Researcher: The target is an Lsr2 family protein from Gordonia: MSRIQTVTVVDDLDGRELDPEEAHTVAWTWLGVDYELDVSPANLDKIEEGKVTVAKLLVASTRVGGRRQVRGSSKRSGASKGSSSQNAQIREWALSNGFEVSPRGRIARDVVEAYEAAN

The starting design is a 92-residue minibinder: SPPYIVFRYQRSKEEIERFFRRIRRLAREYGFTALEEFENMASFRLGNVVNIFVYAKPDGELVLMRQIFAEDEEENQRLARIVKSVFERALQ

Modelled complex:
């Protein structure tokens, strides 16, 4: 055997080491920003039951939807020219479905994906 | 405003179809009103206190989102358990 690399996952709510097979990634979106954290099954249950406050989630989470694009337009899709017009449609749809969206700036990924699923 | 909490599952096409049949029935049983219903997406509301948004992606990812407007922690936990029951029963 030459080399074994072990991936260690840590429960972001309590700092305990997790078995990677039992770790759950929970996502959440708030005020147009996407977040995620890794948790044990027990802490997943707490989140599902509403026992974890937004303040605790915020402290424990990593922001995911605000990544700076240093690669320029290398991953820009061929449909980028229509995105501002589509963003207005997405915002209108999102507001009618109870999502909070800013009148400008980025739209949270989960909101965009929900729009695409409904249209 | 409170956040949407997002739960993700990988499911087969048949499991996703069953989920959407069940979530529509269960949401009604628990007193939710359907706002939009499509083959791969649905949204529901319980009064002014819970929004549910569920959708499936082409790659088999099922995404369950909920948002709860509660005045205190006890009410938030009660509403969260209602949503948990709806989701768990629909995922069976």
């Amino acid at each position: 055997m030459s080399r074994i690399q072990t991936v260690t996952v840590v429960d972001d709510l309590d700092g305990r080491e997790l078995d990677p097979e039992e770790a759950h990634t929970v996502a959440w979106t708030w005020l147009g920003v996407d977040y995620e954290l890794d948790v044990s099954p027990a802490n997943l249950d707490k989140i599902e039951e509403g026992k974890v406050t937004v303040a605790k989630l915020l402290v424990a989470s990593t922001r995911v939807g605000g990544r700076r694009q240093v690669r320029g337009s290398s991953k820009r899709s061929g449909a980028s020219k229509g995105s501002s017009s589509q963003n207005a449609q997405i915002r209108e749809w999102a507001l009618s479905n109870g999502f909070e969206v800013s009148p400008r700036g980025r739209i949270a990924r989960d909101v965009v994906e929900a729009y695409e699923a409904a249209n | 405003s409170p956040p949407y909490i997002v739960f993700r599952y990988q499911r087969s096409k048949e499991e996703i179809e069953r989920f959407f049949r069940r979530i529509r029935r269960l949401a009604r049983e628990y007193g939710f009103t359907a706002l939009e219903e499509f083959e791969n997406m649905a949204s529901f509301r319980l009064g002014n206190v819970v929004n549910i948004f569920v959708y499936a992606k082409p790659d088999g990812e099922l995404v369950l989102m909920r948002q709860i407007f509660a005045e205190d922690e006890e009410e938030n936990q009660r509403l969260a358990r209602i949503v948990k029951s709806v989701f768990e029963r629909a995922l069976q």

How does it sit?

Modeller: Every structure and outcome here is computed, and none is measured. The binder's first strand pairs with the target's backbone at Ala27 and Thr29. Its sheet covers target Trp93, Phe99 and the helix bearing Asp110 and Glu113, while its second helix meets an acidic target patch of Asp45, Glu48 and Glu49. Each design is compared with the best so far, the template.

Researcher: Binder Gln77, in the second helix, rests against target Gly50 and Lys51. Does predicted binding drop with the swap Q77I?

Modeller: No, it holds steady, and the template stays. Isoleucine keeps the Lys51 contact and loses Gly50, which seems to matter little.

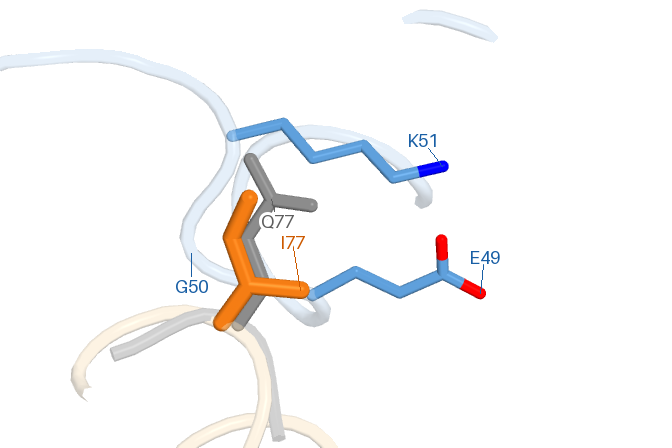
Q77I, with the old side chain gray, the new one orange, and target Glu49, Gly50 and Lys51 blue. Dashes in these pictures mark polar contacts in a single prediction; the discussion ignores those that don't recur across predictions.

Researcher: In the same helix, binder Lys84 forms salt bridges with target Asp45, Glu48 and Glu49. Is K84R predicted to be enhancing, neutral or detrimental?

Modeller: Strongly detrimental. The design has no reliable placement on the target. Since the charge is unchanged, arginine's broader tip may fit this patch poorly.

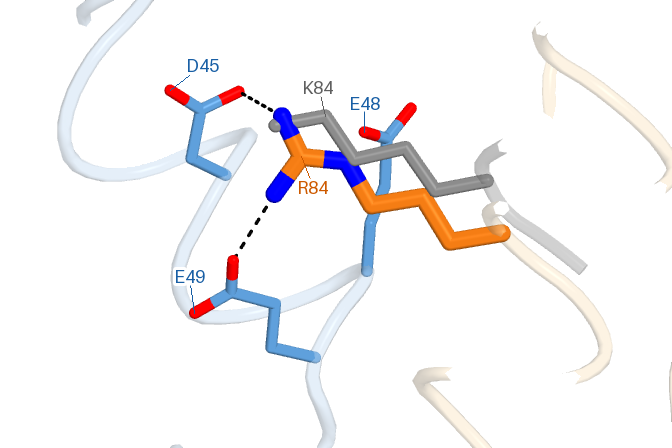
K84R beside target Asp45, Glu48 and Glu49.

Researcher: Binder Gln67, in the fifth strand, only grazes target Gly98. Tell me whether Q67H improves predicted affinity.

Modeller: No, it drops sharply, and no trustworthy binding mode emerges. So slight an original contact doesn't explain the loss.

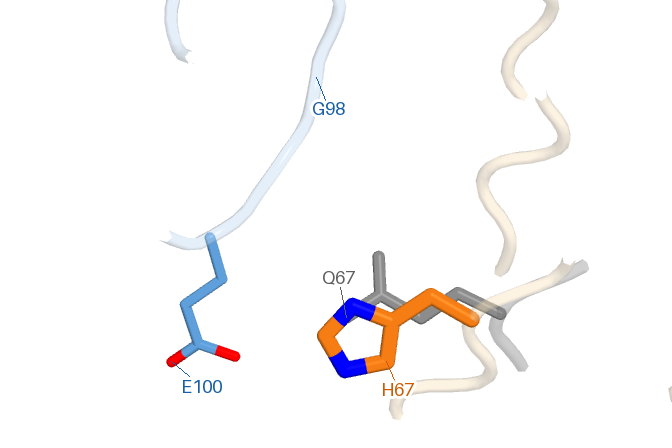
Q67H near target Gly98 and Glu100.

Researcher: Binder Phe53, in the fourth strand, nestles among target Trp93, Asn97, Phe99 and Ala114. What is the net effect of F53M?

Modeller: A net gain in predicted binding, so this becomes the template. Methionine touches the same residues, and its flexible chain may fit between the target's rings more easily. Elsewhere, binder Ile5 and Phe7 reach target Ile47, though some polar contacts lapse.

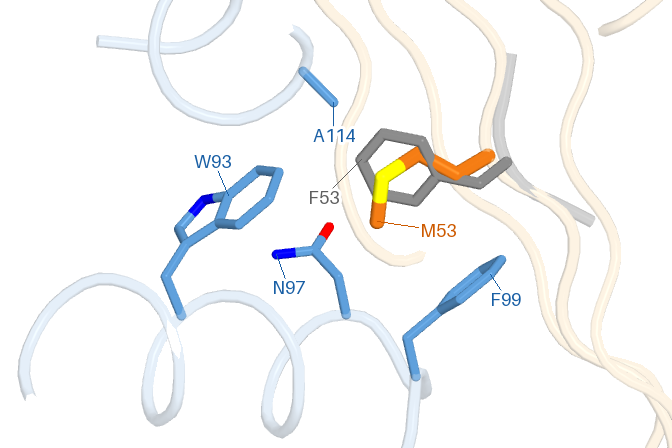
F53M among target Trp93, Asn97, Phe99 and Ala114.

Researcher: On that strand, binder Tyr55 hydrogen-bonds to target Asp110 and Glu113 and lies against Ala114 and Ala117. Does Y55F weaken the modelled interaction?

Modeller: Yes, severely. The binder shifts, and the ring meets target Trp93 and Ala118 instead. The missing hydrogen bonds need not be the cause in themselves; a bare aromatic ring may prefer a different seat.

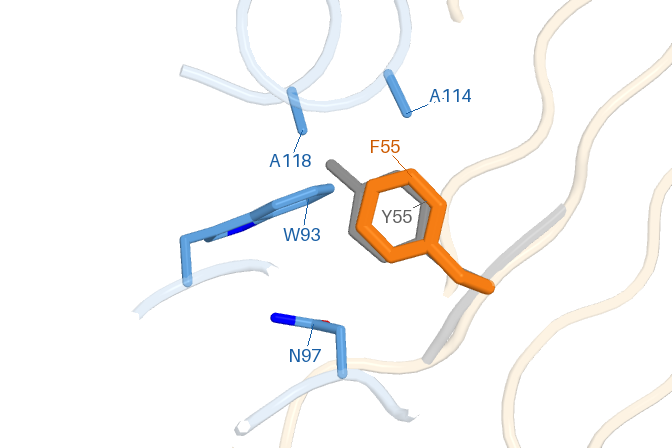
Y55F with target Trp93, Asn97, Ala114 and Ala118, the old binder overlaid on the new pose.

Researcher: In this template, binder Lys84 pairs with target Asp45 and Glu49 and touches Glu48. Judge K84R here: does predicted binding drop?

Modeller: Yes, steeply again. This time arginine forms salt bridges with all those acids, so charge pairing doesn't explain it. Some packing is lost elsewhere, including binder Ile5 against target Ile47, which suggests that accommodating arginine disturbs the wider fit.

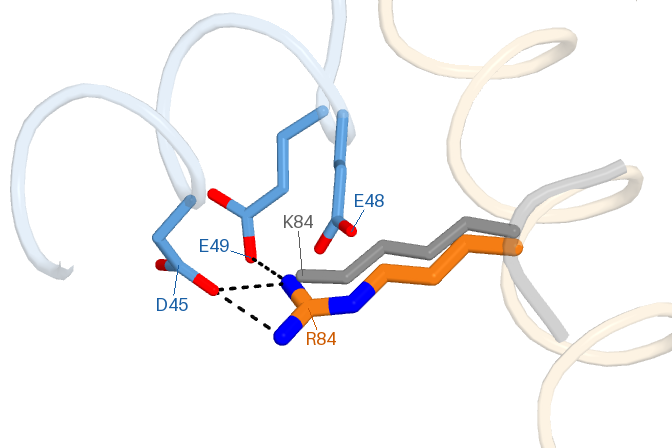
K84R with target Asp45, Glu48 and Glu49.

Researcher: Binder Tyr4, in the first strand, pairs backbones with target Thr29 and contacts Phe99, Ala108 and Val111. How would you classify Y4M for predicted affinity?

Modeller: Enhancing, and it joins F53M in the template. Methionine preserves the strand pairing and still touches target Phe99 and Val111. A slimmer, pliable side chain probably suits this hydrophobic spot.

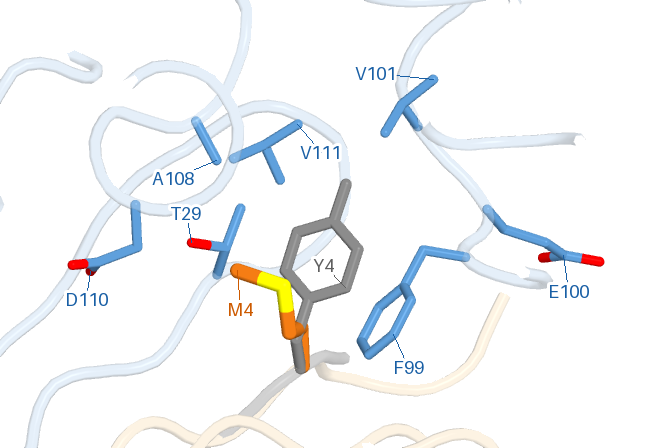
Y4M amid target Thr29, Phe99, Ala108 and Val111.

Researcher: Binder Tyr55 still hydrogen-bonds to target Asp110 and Glu113 and lies along their helix. Does Y55L improve affinity?

Modeller: No, predicted affinity is steady, so the template keeps tyrosine. Leucine sits against target Glu113 and Ala114, while binder Lys57 gains a salt bridge to target Asp110, perhaps compensating. The hydroxyl therefore seems dispensable, and the contrast with phenylalanine suggests that staying seated on this part of the helix matters more.

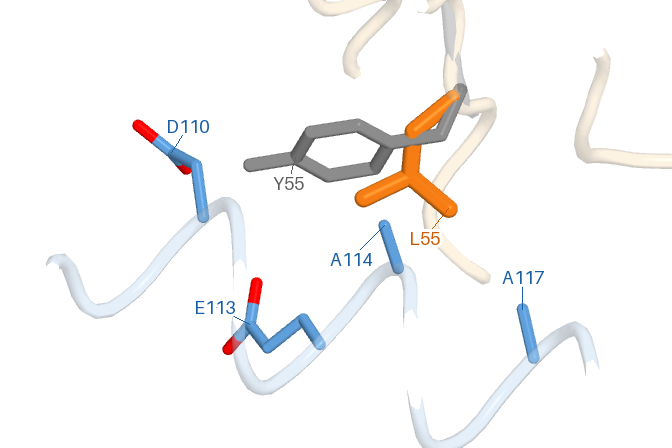
Y55L beside target Asp110, Glu113, Ala114 and Ala117.

Researcher: Binder Lys57, further along the fourth strand, makes a salt bridge with target Glu113. What is the net effect of K57Y?

Modeller: A large net loss in computed binding. Tyrosine finds no lasting contact, the binder moves, and its first strand loses packing against target Asp110 and Val111. The lysine's charge probably helps position the sheet on this acidic helix.

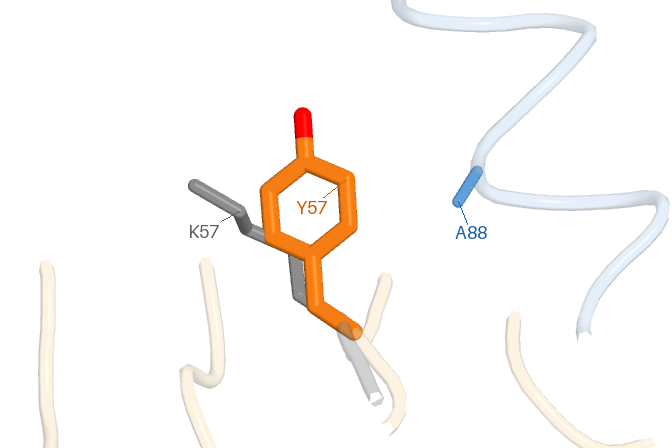
K57Y with target Ala88, the old binder overlaid on the new pose.

Researcher: Binder Pro3, just before the first strand, tucks against target Trp28, Trp30 and Val54. Does P3E weaken the interaction?

Modeller: Yes, it is predicted to weaken. Glutamate has the same neighbours, but placing a charge among these hydrophobic groups probably costs it favorable contact with water.

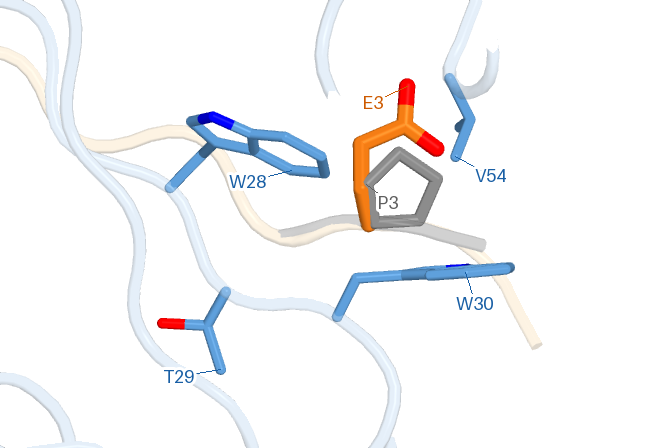
P3E near target Trp28, Trp30 and Val54.

Researcher: Binder Ser1 hydrogen-bonds to target Glu100 and, through its backbone, to target Trp30. Judge S1M: does predicted binding drop?

Modeller: No, it holds level, and the template is unchanged. Methionine keeps the backbone bond and trades the other for packing against target Leu31, Glu100 and Val101, apparently an even exchange.

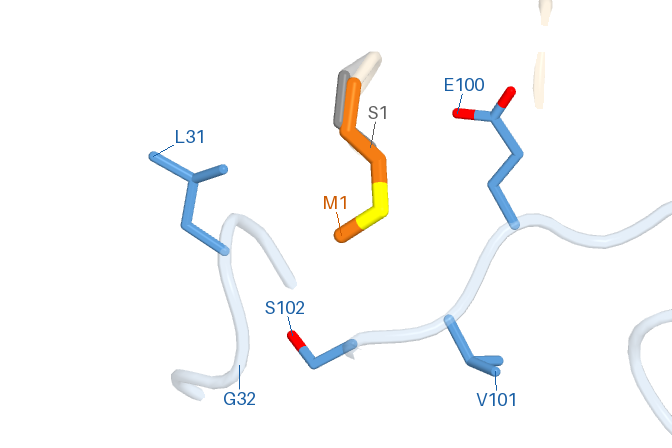
S1M alongside target Leu31, Glu100 and Val101.

Researcher: Binder Arg66, in the fifth strand, hydrogen-bonds to the backbone of target Ile47 and Glu48. Is the expected effect of R66Y on affinity enhancing, neutral or detrimental?

Modeller: Highly detrimental. The design cannot be placed on the target with any certainty. Arginine probably caps the exposed carbonyls at the end of that target helix, a job poorly suited to tyrosine, with its lone hydroxyl and no positive charge.

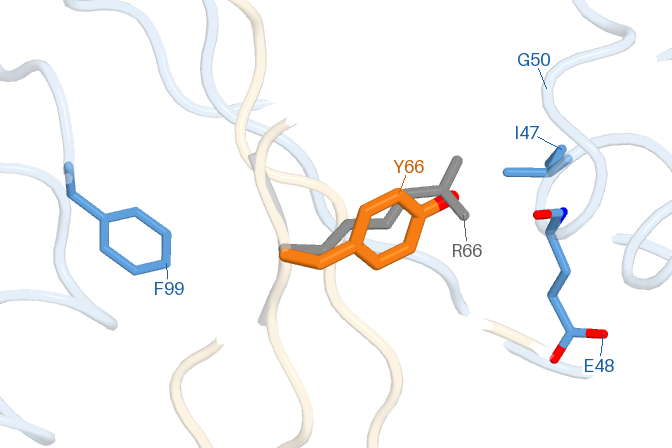
R66Y with target Ile47, Glu48, Gly50 and Phe99, the variant overlaid on the earlier design's pose.

Researcher: In the opening loop, binder Pro2 just brushes target Trp30 and Glu100. Tell me whether P2H improves affinity.

Modeller: No, modelled affinity is about the same, so proline stays. Histidine leans on target Glu100 and bonds to it through the backbone, but binder Ser1 loses its hydrogen bonds. The changes plausibly cancel.

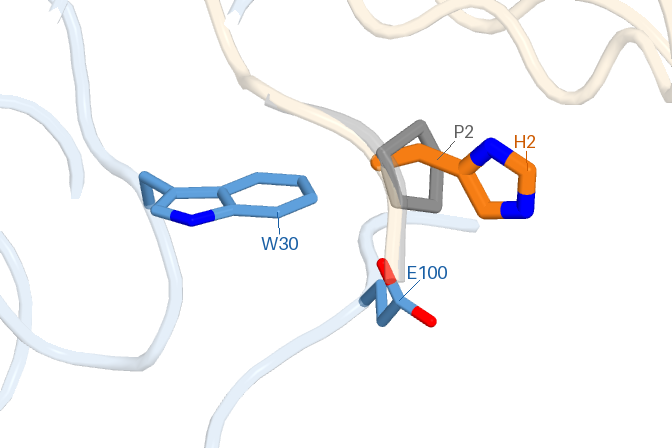
P2H near target Trp30 and Glu100.

Researcher: Return to binder Ser1, with its bonds to target Trp30 and Glu100. What is the net effect of S1W?

Modeller: A net loss in predicted binding. Tryptophan keeps the backbone bond, loses the Glu100 bond and spreads over target Leu31, Glu100, Val101 and Ser102. Methionine makes a similar trade harmlessly, so the rigid bulk of the ring may be the difficulty.

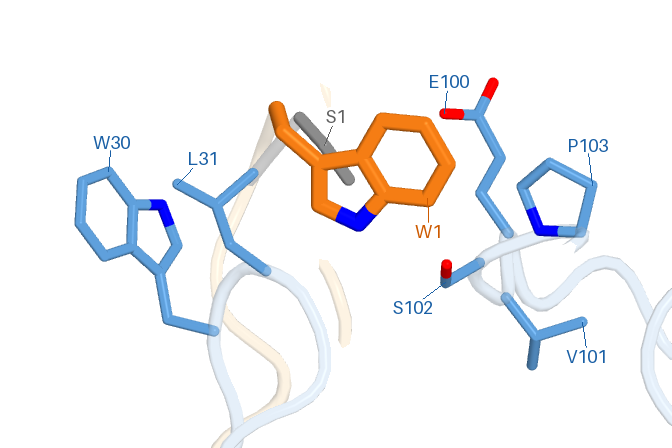
S1W with target Trp30, Leu31, Glu100, Val101 and Ser102.

Researcher: Binder Phe38, in the second strand, rests on target Ala118, near the end of the target chain. Does F38K weaken the interaction?

Modeller: No, it is predicted to tighten, and the swap enters the template. Lysine still lies against target Ala118 and adds a hydrogen bond to its backbone, while binder Glu36 gains one to target Asn97. The end of this helix offers free carbonyls, which probably suit a positively charged donor better than an aromatic ring.

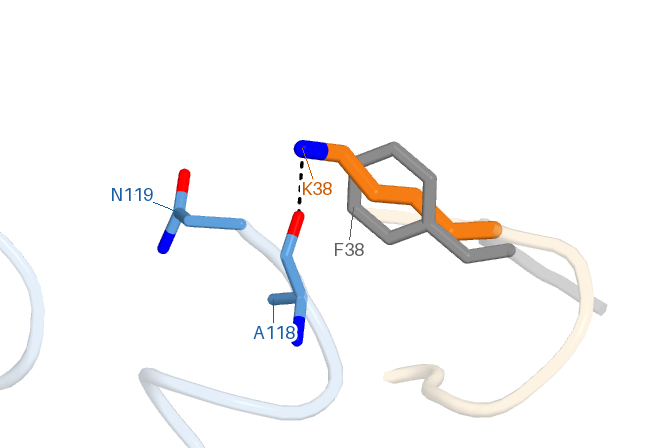
F38K beside target Ala118 and Asn119.

Researcher: Binder Asn51, in the fourth strand, hydrogen-bonds to the backbone of target Asn97 and touches Gly98 and Phe99. Judge N51L: does computed binding drop?

Modeller: Yes, it drops. Leucine still meets target Gly98 and Phe99, but its side chain cannot make the hydrogen bond, and binder Met4 and Ser43 lose some packing. The two side chains are similar in size, so the missing amide is the likely cause.

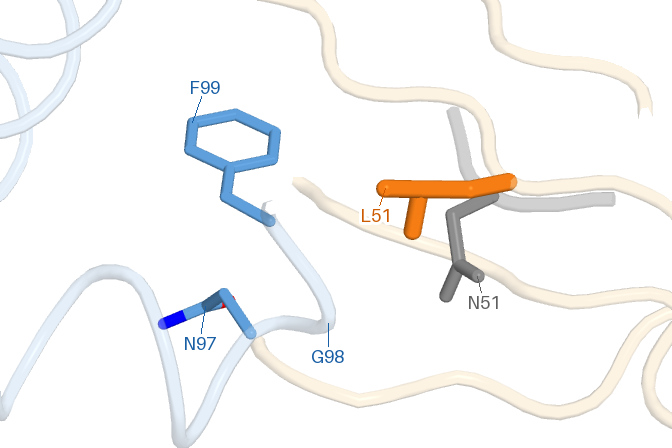
N51L next to target Asn97, Gly98 and Phe99.

Researcher: Binder Val6, in the first strand, pairs backbones with target Ala27 and sits against it and Asp110. How would you classify V6R for predicted affinity?

Modeller: Detrimental, so valine stays. Arginine keeps the pairing, reaches target Trp28, hydrogen-bonds to Thr29 and forms a salt bridge with Asp110, so the contacts alone don't explain the loss. Confining a long, charged side chain may cost more than those bonds repay, and valine's branched shape naturally suits a strand.

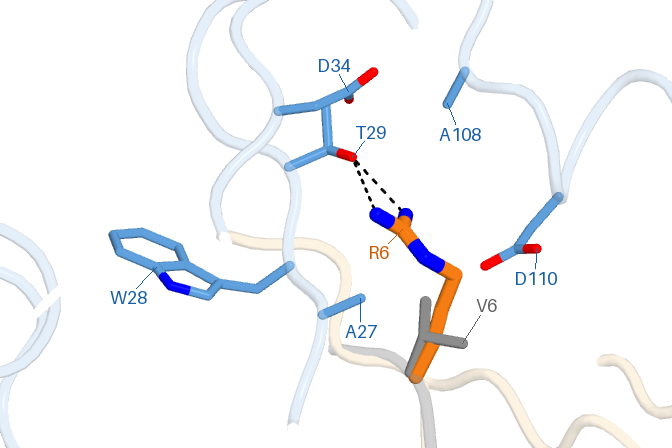
V6R among target Ala27, Trp28, Thr29 and Asp110.

Researcher: Which design comes out best overall?

Modeller: The one carrying F53M, Y4M and F38K. It ranks far above the start in the predictions, and its interface is modelled with confidence. Its sequence is: SPPMIVFRYQRSKEEIERFFRRIRRLAREYGFTALEEKENMASFRLGNVVNIMVYAKPDGELVLMRQIFAEDEEENQRLARIVKSVFERALQ

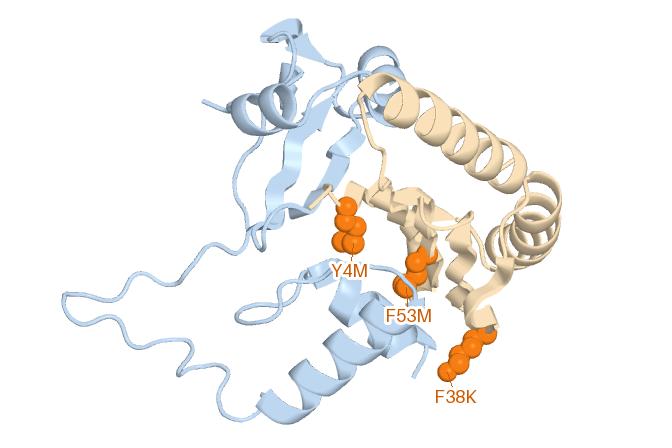
The final complex, with the target pale blue, the binder pale orange, and the side chains changed by Y4M, F38K and F53M as orange spheres.

Researcher: What does this target want from a binder?

Modeller: The predictions favor a first strand that pairs with target Ala27 and Thr29, with compact, nonpolar binder Pro3 and Val6 around it. On the hydrophobic surface formed by target Trp93, Phe99 and Val111, they prefer flexible methionines at binder positions 4 and 53 to the original aromatic rings.

They also favor hydrogen-bond donors facing exposed target backbone: binder Arg66 at target Ile47 and Glu48, binder Asn51 at target Asn97, and binder Lys38 at target Ala118. The acidic patches call for lysine, with binder Lys57 against target Glu113 and binder Lys84 against target Asp45 and Glu49. Binder position 55 takes tyrosine or leucine, and position 67 does better as glutamine than as histidine, though the reason is unclear. Binder positions 1, 2 and 77 allow some variation.

The predictions weigh most heavily against arginine at binder position 84, phenylalanine at 55, tyrosine at 57 or 66, and histidine at 67. They also discourage tryptophan at 1, glutamate at 3, arginine at 6 and leucine at 51, even where such a swap adds contacts.